The starting design is a 67-residue minibinder of four helices, which sits against a largely helical surface of its target, the HTH-type transcriptional activator HxlR.

Target sequence: MVTKQFSGSPEDADLRRADSLAREIFSDVANKWALLIIEALGEGTLRFTGLRGEVEGISHKMLTQNLRMLERYGLVERRVHPTVPPRVEYTLTEPGQGLRRTVHVMCDWTHEHIGHIEASRRAFDAPQGVSSCRPNQSRHSTSASSGVSVPR

Starting binder sequence: SFELFRAFYDYVKEGKTPEEFFDFIEKNLGDSLTLEDAFYLIFLMQLYDPSEESVEASKKFLRRIFS

Co-folded model of the target and the binder:
């Protein structure tokens, strides 16, 4: 059974604000680096340098920015252990694990459909018709034909 | 759209299972649902319900809507 529930029955205005916030979070975390950081953390704990080693190609700047964003949204917890010198570690929170599960579902789906997705992108990105139509010279030509001769 | 969030909120209040929620979405909104909308609904579900049942329902939902 679910471990968290909405309490009470908020007005529509409160629901619209919650929707707006949830979409803001979703939009901000829908970037390549955030998703890779989430997966690298997994169910464990890593220091900054460990994360940078696990997320191939990430710069120090990008890792810092994404960890701050994830911490600001409560998806990642930053812990400072009282050692000498202090040890700083990062872990996914319970909501962060929710995002990780979402990423797994998305990645599984994408992997199963990668060929179709690539074909669809090529078709969408292809040029649409190369002439601007002045269809009638007319007497003749069927403007509905696939052999378009219209300038733009 | 807000309609998706409202549907999720109402469904949670009714105490339905994750599969029942996604079946409702597929039946009533499936034809108009974008991939982004589907991922957003899965995001809401995974934030709310950490169970293996919710993960499996989410996977089945994506396969059915965008297979």
């Amino acid at each position: 059974m679910v471990t968290k529930q909405f309490s009470g029955s908020p007005e529509d205005a409160d629901l619209r604000r919650a929707d707006s916030l949830a979409r803001e979070i979703f939009s901000d975390v829908a970037n390549k680096w955030a998703l890779l950081i989430i997966e690298a953390l997994g169910e464990g704990t890593l220091r900054f340098t460990g994360l940078r080693g696990e997320v191939e190609g990430i710069s120090h700047k990008m890792l810092t920015q994404n960890l701050r964003m994830l911490e600001r949204y409560g998806l990642v917890e930053r812990r400072v252990h009282p050692t000498v010198p202090p040890r700083v570690e990062y872990t996914l929170t319970e909501p962060g694990q929710g995002l990780r599960r979402t990423v797994h579902v998305m990645c599984d789906w994408t992997h199963e459909h990668i060929g179709h997705i690539e074909a669809s992108r090529r078709a969408f990105d292809a040029p649409q018709g190369v002439s601007s139509c002045r269809p009638n010279q007319s007497r003749h030509s069927t403007s509905a034909s696939s052999g378009v001769s219209v300038p733009r | 759209s807000f309609e998706l969030f409202r549907a999720f909120y109402d469904y949670v209040k009714e105490g339905k299972t994750p599969e029942e929620f996604f079946d409702f979405i597929e039946k009533n909104l499936g034809d108009s649902l974008t991939l982004e909308d589907a991922f957003y609904l899965i995001f809401l579900m995974q934030l709310y319900d950490p169970s293996e049942e919710s993960v499996e329902a989410s996977k089945k939902f994506l396969r059915r809507i965008f297979s």

All structures and outcomes here are computational predictions, with nothing measured experimentally.

Binder helix 1 gathers Phe2, Phe5, Arg6 and Tyr9 around target Leu15. On helix 3, Tyr40 lies against target Ala22, Arg23 and Phe26, while Phe39, Ile42, Phe43, Gln46 and Leu47 reach the target stretch from Pro95 to Met106. Helix 4 covers target Val105 and Trp109 and forms salt bridges with target Asp108 and Glu112. Each round makes one or more replacements in the best design so far, called the parent, and is compared with it.

## Round 1: Phe2 and Tyr9

Phe2Leu/Tyr9Trp ranks lower than the parent. In helix 1, Phe2 lies across target Leu15, Arg16 and Asp19, whereas leucine reaches only Leu15. Tryptophan at position 9 also keeps only Leu15, giving up the tyrosine's packing with target Phe6 and Pro10 and its hydrogen bond to the backbone of target Gly8. Either loss could explain the result.

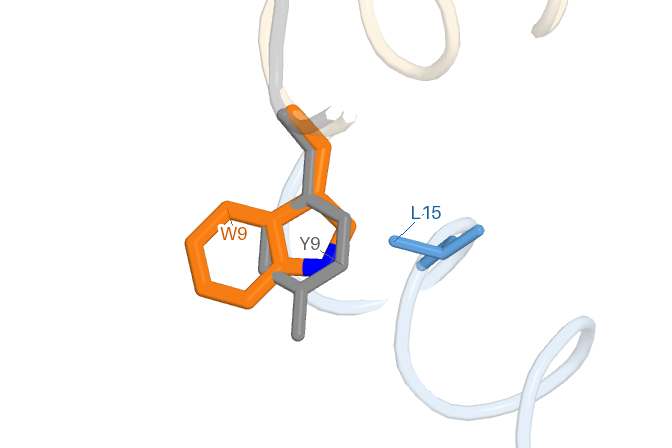
Tyr9Trp beside target Leu15, with the old binder laid onto the new pose, the old side chain in gray, the new one in orange and the target residue in blue. In every panel, a dashed line is a polar contact in that particular model; the text follows the consensus of the predictions, so the two can differ.

## Round 2: Phe2, Lys13 and Tyr40

Predicted affinity is lower for Phe2Leu/Lys13Ala/Tyr40Phe. In the parent, Lys13 hydrogen-bonds to target Ser9, and Tyr40 to the side chain and backbone of target Asp19. Neither new side chain can make such bonds, and the ring at position 2 is gone too. The variant has no reliable pose, so these remain possible causes only.

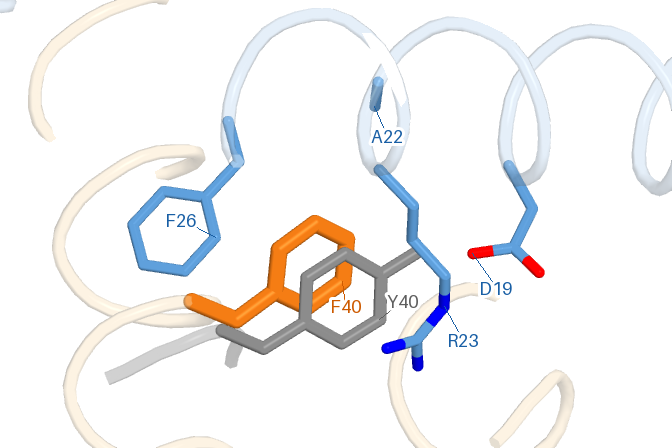
Tyr40Phe with target Asp19, Ala22, Arg23 and Phe26.

## Round 3: Glu3, Val12 and Lys59

With Glu3Ser/Val12Ile/Lys59Arg, the design ranks worse. Positions 3 and 12 in helix 1 make no lasting contact with the target before or after. In helix 4, arginine keeps the lysine's contact with target Val105 and its salt bridge to target Asp108. The visible loss is a backbone hydrogen bond from binder Ser1 to target Arg23, which cannot be traced to any one replacement.

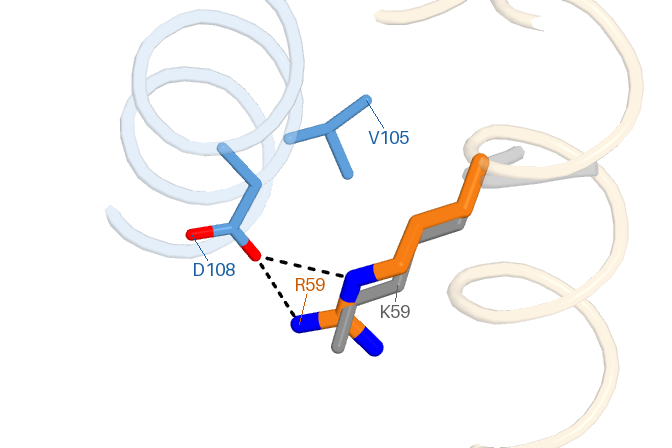
Lys59Arg next to target Val105 and Asp108.

## Round 4: Gln46

Gln46Asn ranks about level with the parent and is not kept. The glutamine, in helix 3, rests against target Gly98 and Arg101 and hydrogen-bonds to the latter. Asparagine, shorter by a methylene group, bonds to target Thr102 instead. The exchange appears roughly even, suggesting that the glutamine's particular contacts are dispensable.

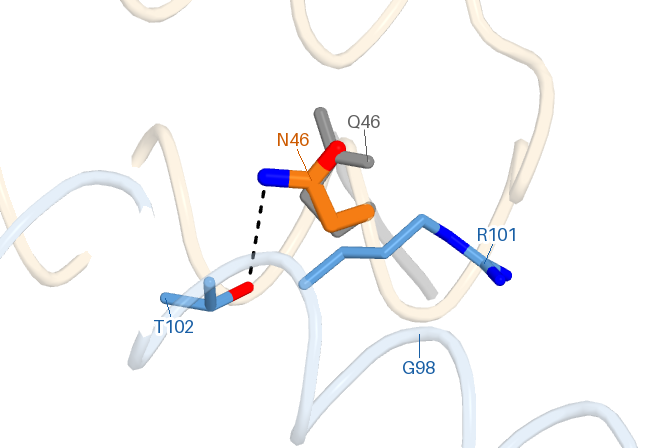
Gln46Asn among target Gly98, Arg101 and Thr102.

## Round 5: Arg6, Lys13 and Pro50

Arg6Asn/Lys13Arg/Pro50Tyr lowers the predicted affinity. Asparagine removes the charge with which binder Arg6 pairs with target Asp12, and arginine alters the side chain bonded to target Ser9. Binder Pro50 only grazes target Glu94 and Arg101, but its rigid ring may shape the loop between helices 3 and 4. The variant's placement is uncertain, and these effects cannot be separated.

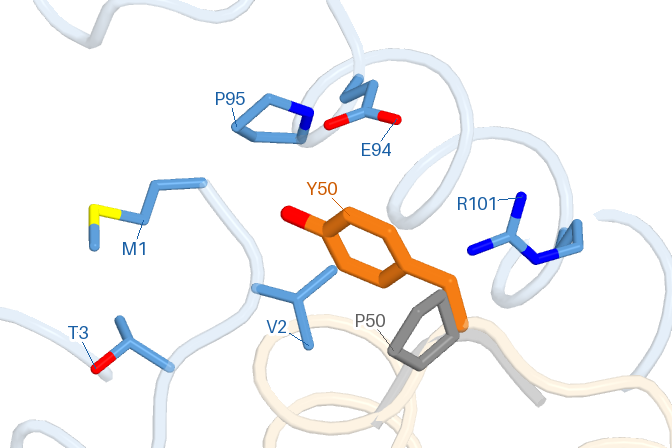
Pro50Tyr with target Glu94, Pro95, Arg101 and the target's first three residues.

## Round 6: Gln46

Gln46Leu ranks higher and becomes the parent. Leucine gives up hydrogen bonding to target Arg101 but packs against target Gly98, Arg101 and Thr102. Nearby, binder Pro50 gains a backbone hydrogen bond to Arg101, while binder Ile42 loses touch with Thr102.

A glycine leaves a hollow on a helix surface, and the stem of an arginine and the methyl of a threonine can give that hollow nonpolar walls. Leucine probably suits such a site better than either amide does, because it costs less to remove from water.

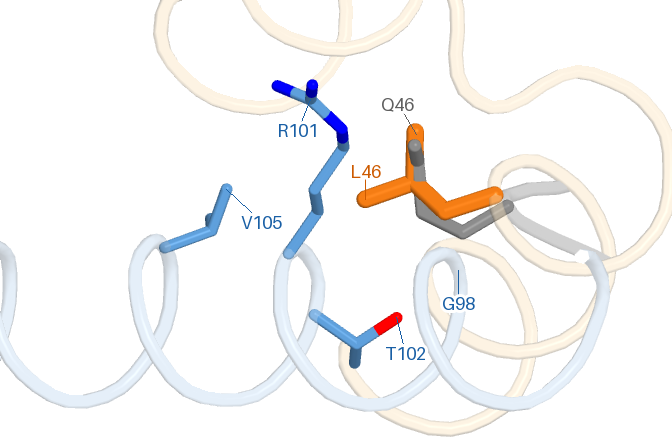
Gln46Leu against target Gly98, Arg101, Thr102 and Val105.

## Round 7: Ile42, Leu46 and Leu62

Ile42Val/Leu46Ile/Leu62Val ranks far worse. Each position keeps its target partners: Val105 for position 42, the Gly98 hollow for 46 and Trp109 for 62. Elsewhere, binder Phe39 loses target Phe26, and binder Pro50 loses its bond to target Arg101. These changes hardly explain so large a drop. The smaller valines may pack loosely, and added branching near the backbone may destabilize the helices.

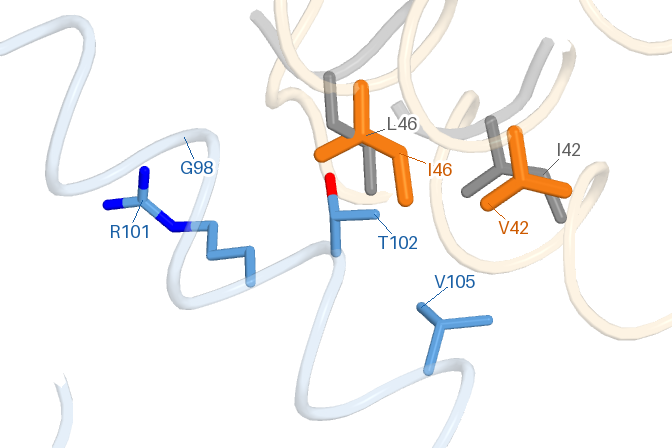
Leu46Ile and Ile42Val facing target Gly98, Arg101, Thr102 and Val105.

## Round 8: Tyr40

Predicted affinity is far lower with Tyr40Lys. The tyrosine combines hydrogen bonding to target Asp19 with ring packing against target Ala22, Arg23 and Phe26. No dependable pose emerges with lysine. Although it could in principle pair with Asp19, it lacks the flat surface and would bring positive charge near Arg23, both plausible reasons for the fall.

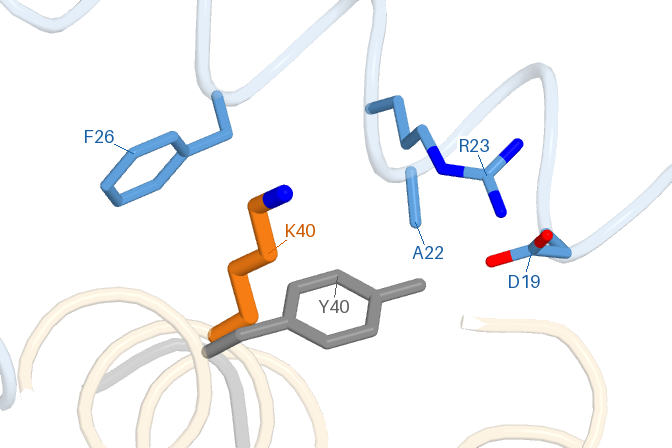
Tyr40Lys with target Asp19, Ala22, Arg23 and Phe26.

## Round 9: Phe43

Phe43Met leaves the ranking essentially unchanged, so the parent stays. The ring, in the middle of helix 3, touches target Ile25, Phe26 and Leu99. Methionine retains only Phe26, which binder Glu36 now also contacts. A flexible hydrophobic side chain seems an adequate substitute here, even with fewer partners.

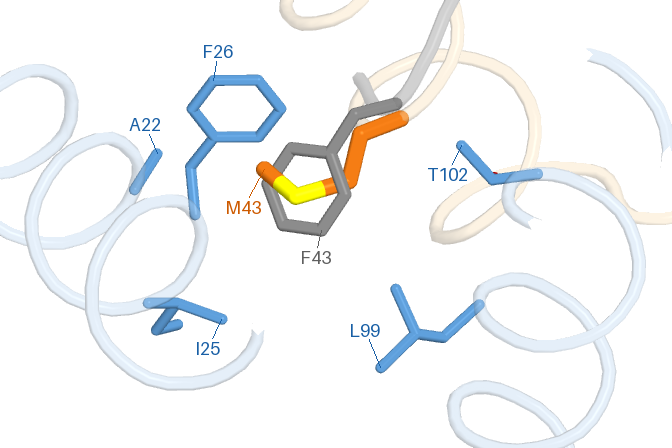
Phe43Met amid target Ala22, Ile25, Phe26, Leu99 and Thr102.

## Round 10: Leu35, Leu46 and Lys59

Leu35Arg/Leu46Tyr/Lys59Glu ranks far below the parent. The variant cannot be placed with confidence, but the old contacts suggest several difficulties. Arginine puts a charge where leucine lies on target Trp109, tyrosine may be too large for the hollow at target Gly98, and glutamate, taking the lysine's place by target Val105, may be repelled by target Asp108.

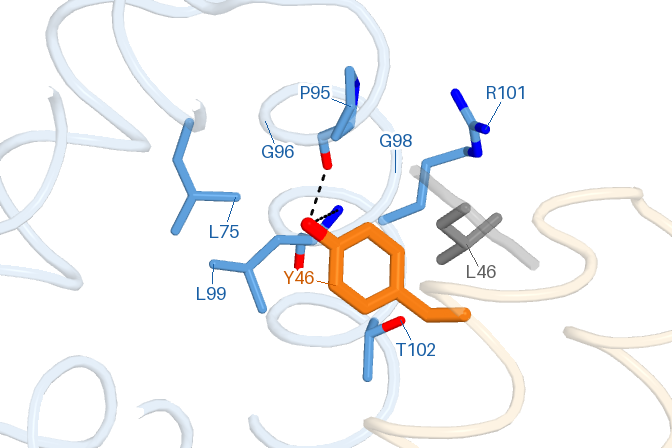
Leu46Tyr with nearby target residues, including Pro95, Gly98, Arg101 and Thr102.

## Round 11: Leu47

The design ranks lower with Leu47Phe. Near the end of helix 3, phenylalanine keeps the leucine's contact with target Pro95 and adds target Leu75, but binder Leu46 loses target Gly98. The ring may gain its new contact by unseating a more useful neighbor.

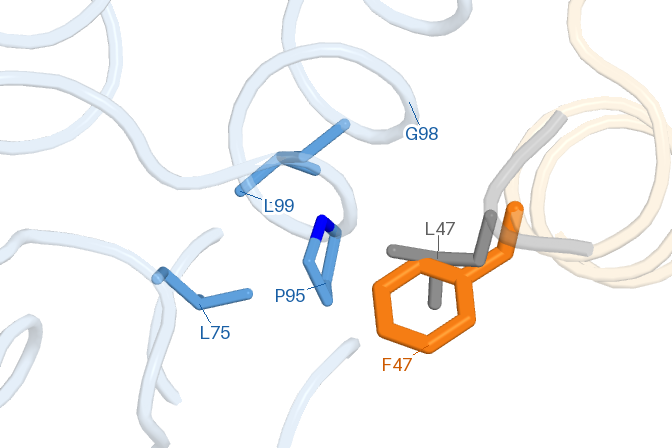
Leu47Phe near target Leu75, Pro95, Gly98 and Leu99.

## Round 12: Leu62

Leu62Trp gives a much lower predicted affinity. The leucine, in helix 4, sits against target Trp109, and the variant has no trustworthy pose. Pairing aromatic rings can be favorable, but it requires room, and a bulky indole probably does not fit the space that leucine fills.

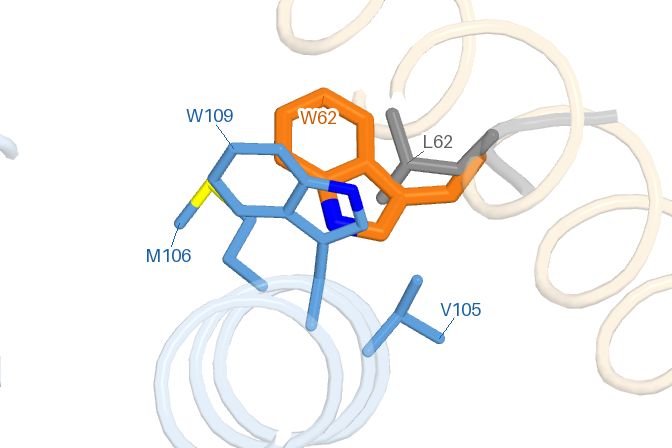
Leu62Trp, with the variant laid onto the parent's pose, beside target Val105, Met106 and Trp109.

## Round 13: Leu35, Tyr40 and Leu46

Leu35Phe/Tyr40Phe/Leu46Tyr ranks much worse. Rings replace the leucines that meet target Trp109 and Gly98, and position 40 loses the hydroxyl available to target Asp19. How this variant sits is unresolved. Tyr40Phe and Leu46Tyr each appear in an earlier lower-ranking combination, which casts doubt on them, but neither is tested alone.

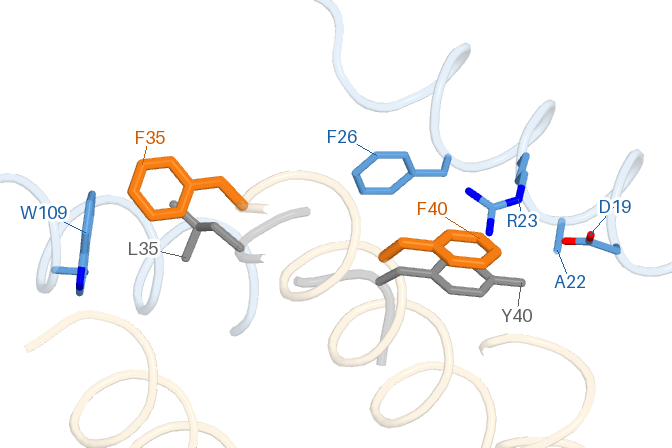
Tyr40Phe and Leu35Phe with target Asp19, Ala22, Arg23, Phe26 and Trp109.

## Round 14: Leu29, Lys59 and Lys60

Predicted affinity is higher for Leu29Phe/Lys59Arg/Lys60Arg, and all three are carried forward. In this parent, Lys59 touches target Val105 but no longer bridges to target Asp108. Arginine restores that salt bridge, although binder Tyr9 loses a hydrogen bond to target Glu11. Positions 29 in helix 2 and 60 in helix 4 have no consistent target partner in either design.

The bridge is a tempting explanation, but Lys59Arg is also part of the lower-ranking round 3, where the bridge already exists. Its value may depend on context, or the other replacements may help through the binder's own fold.

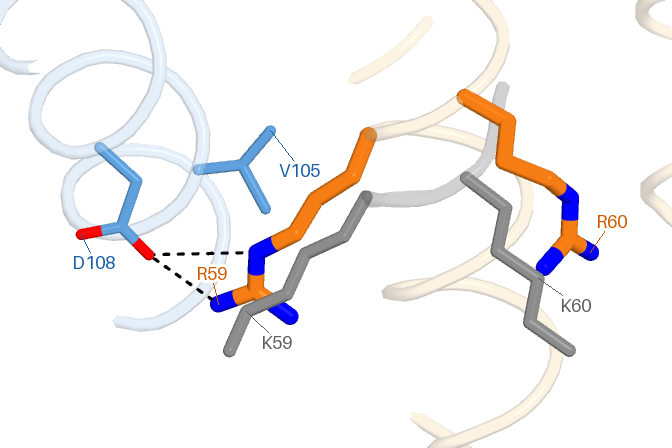
Lys59Arg and Lys60Arg with target Val105 and Asp108.

## Round 15: Tyr48 and Glu52

Tyr48Arg/Glu52Asp ranks better and takes over as parent. Early in helix 4, Asp52 forms a salt bridge with target Arg101, where the longer glutamate holds no stable contact. Position 48 has no regular target partner as either residue, and binder Arg6 loses its packing with target Leu15. The shorter acid may position its charge better, though a contribution from Arg48 cannot be excluded.

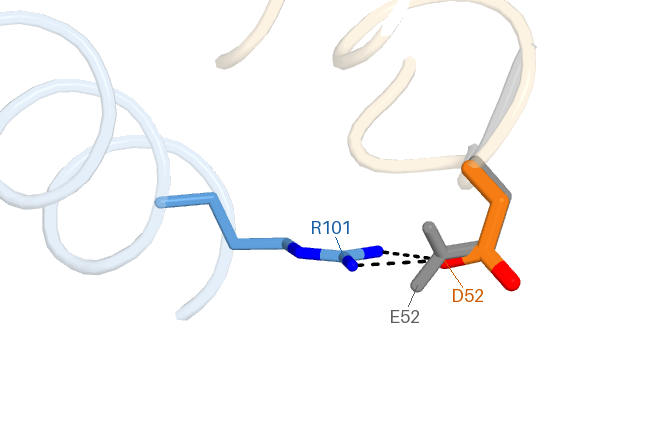
Glu52Asp and target Arg101, with the old binder laid onto the new pose.

## Round 16: Glu36, Phe39 and Leu47

With Glu36Met/Phe39Leu/Leu47Arg the design ranks higher, and these helix 3 replacements are kept. Methionine settles against target Phe26, which glutamate only brushes. Leu39 preserves the contact with target Met106, and Arg47 lies on target Pro95, whereas this parent's leucine touches target Leu99. Binder Asp37 loses a salt bridge to target Arg23, and binder Ile42 loses target Val105. Nonpolar cover for Phe26 is a plausible source of the gain, but it is not isolated.

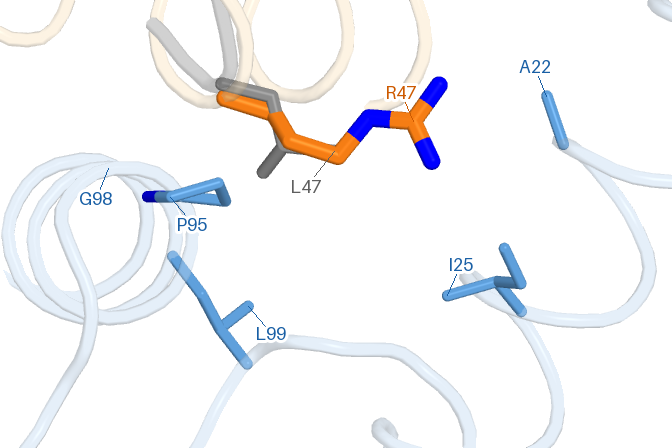
Leu47Arg with target Ala22, Ile25, Pro95, Gly98 and Leu99.

## Round 17: Phe2

Phe2Gln ranks far lower than the parent. The phenylalanine covers target Leu15 and Arg16, while glutamine keeps only Arg16. Losing hydrophobic cover on Leu15 is the likely cost. Round 1 is compatible with this, since leucine keeps that contact and the drop is smaller, although the parent differs and Tyr9 changes too.

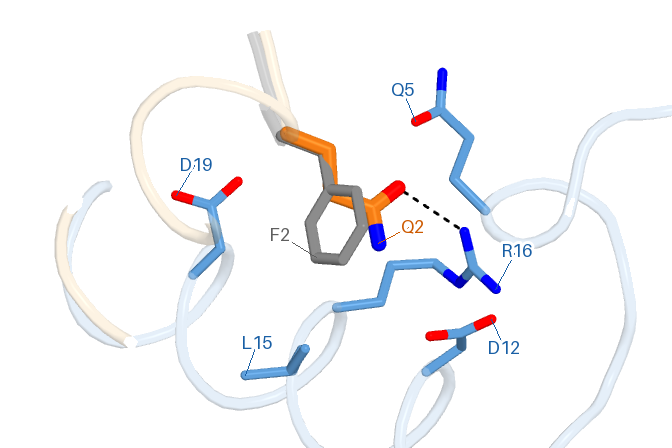
Phe2Gln with target Gln5, Asp12, Leu15, Arg16 and Asp19.

## The resulting design and its lessons

The best design comes from round 16 and ranks far higher than the start. It carries Leu29Phe/Glu36Met/Phe39Leu/Gln46Leu/Leu47Arg/Tyr48Arg/Glu52Asp/Lys59Arg/Lys60Arg, and its interface is predicted with confidence.

Final binder sequence: SFELFRAFYDYVKEGKTPEEFFDFIEKNFGDSLTLMDALYLIFLMLRRDPSDESVEASRRFLRRIFS

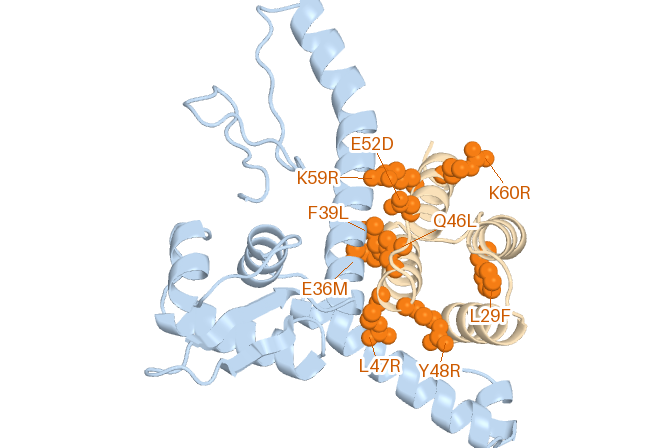
The whole final complex, with the target in pale blue, the binder in pale orange and the side chains that differ from the start as orange spheres.

The predictions favor a binder that covers HxlR's nonpolar patches with side chains of well-matched size. The clearest anchors are Phe2 on target Leu15, Tyr40 between target Asp19 and Phe26, and Leu62 on target Trp109. Leucine is the preferred residue at position 46, by target Gly98. Position 43 accepts phenylalanine or methionine against target Phe26.

Around this core, the favored design pairs charges: binder Arg6, Asp52, Arg59 and Arg63 meet target Asp12, Arg101, Asp108 and Glu112, respectively. Support for Asp52 and Arg59, like that for Met36, comes only from combined replacements.

The predictions argue against glutamine at binder position 2, lysine at 40, phenylalanine at 47 and tryptophan at 62. Less certainly, they discourage removing the Tyr40 hydroxyl, placing tyrosine at 46 or trimming positions 42 and 62 to valine. Overall, they favor keeping the aromatic anchors at 2 and 40, setting medium-sized aliphatic side chains along the target helix from Gly98 to Trp109, and matching the charges at the rim.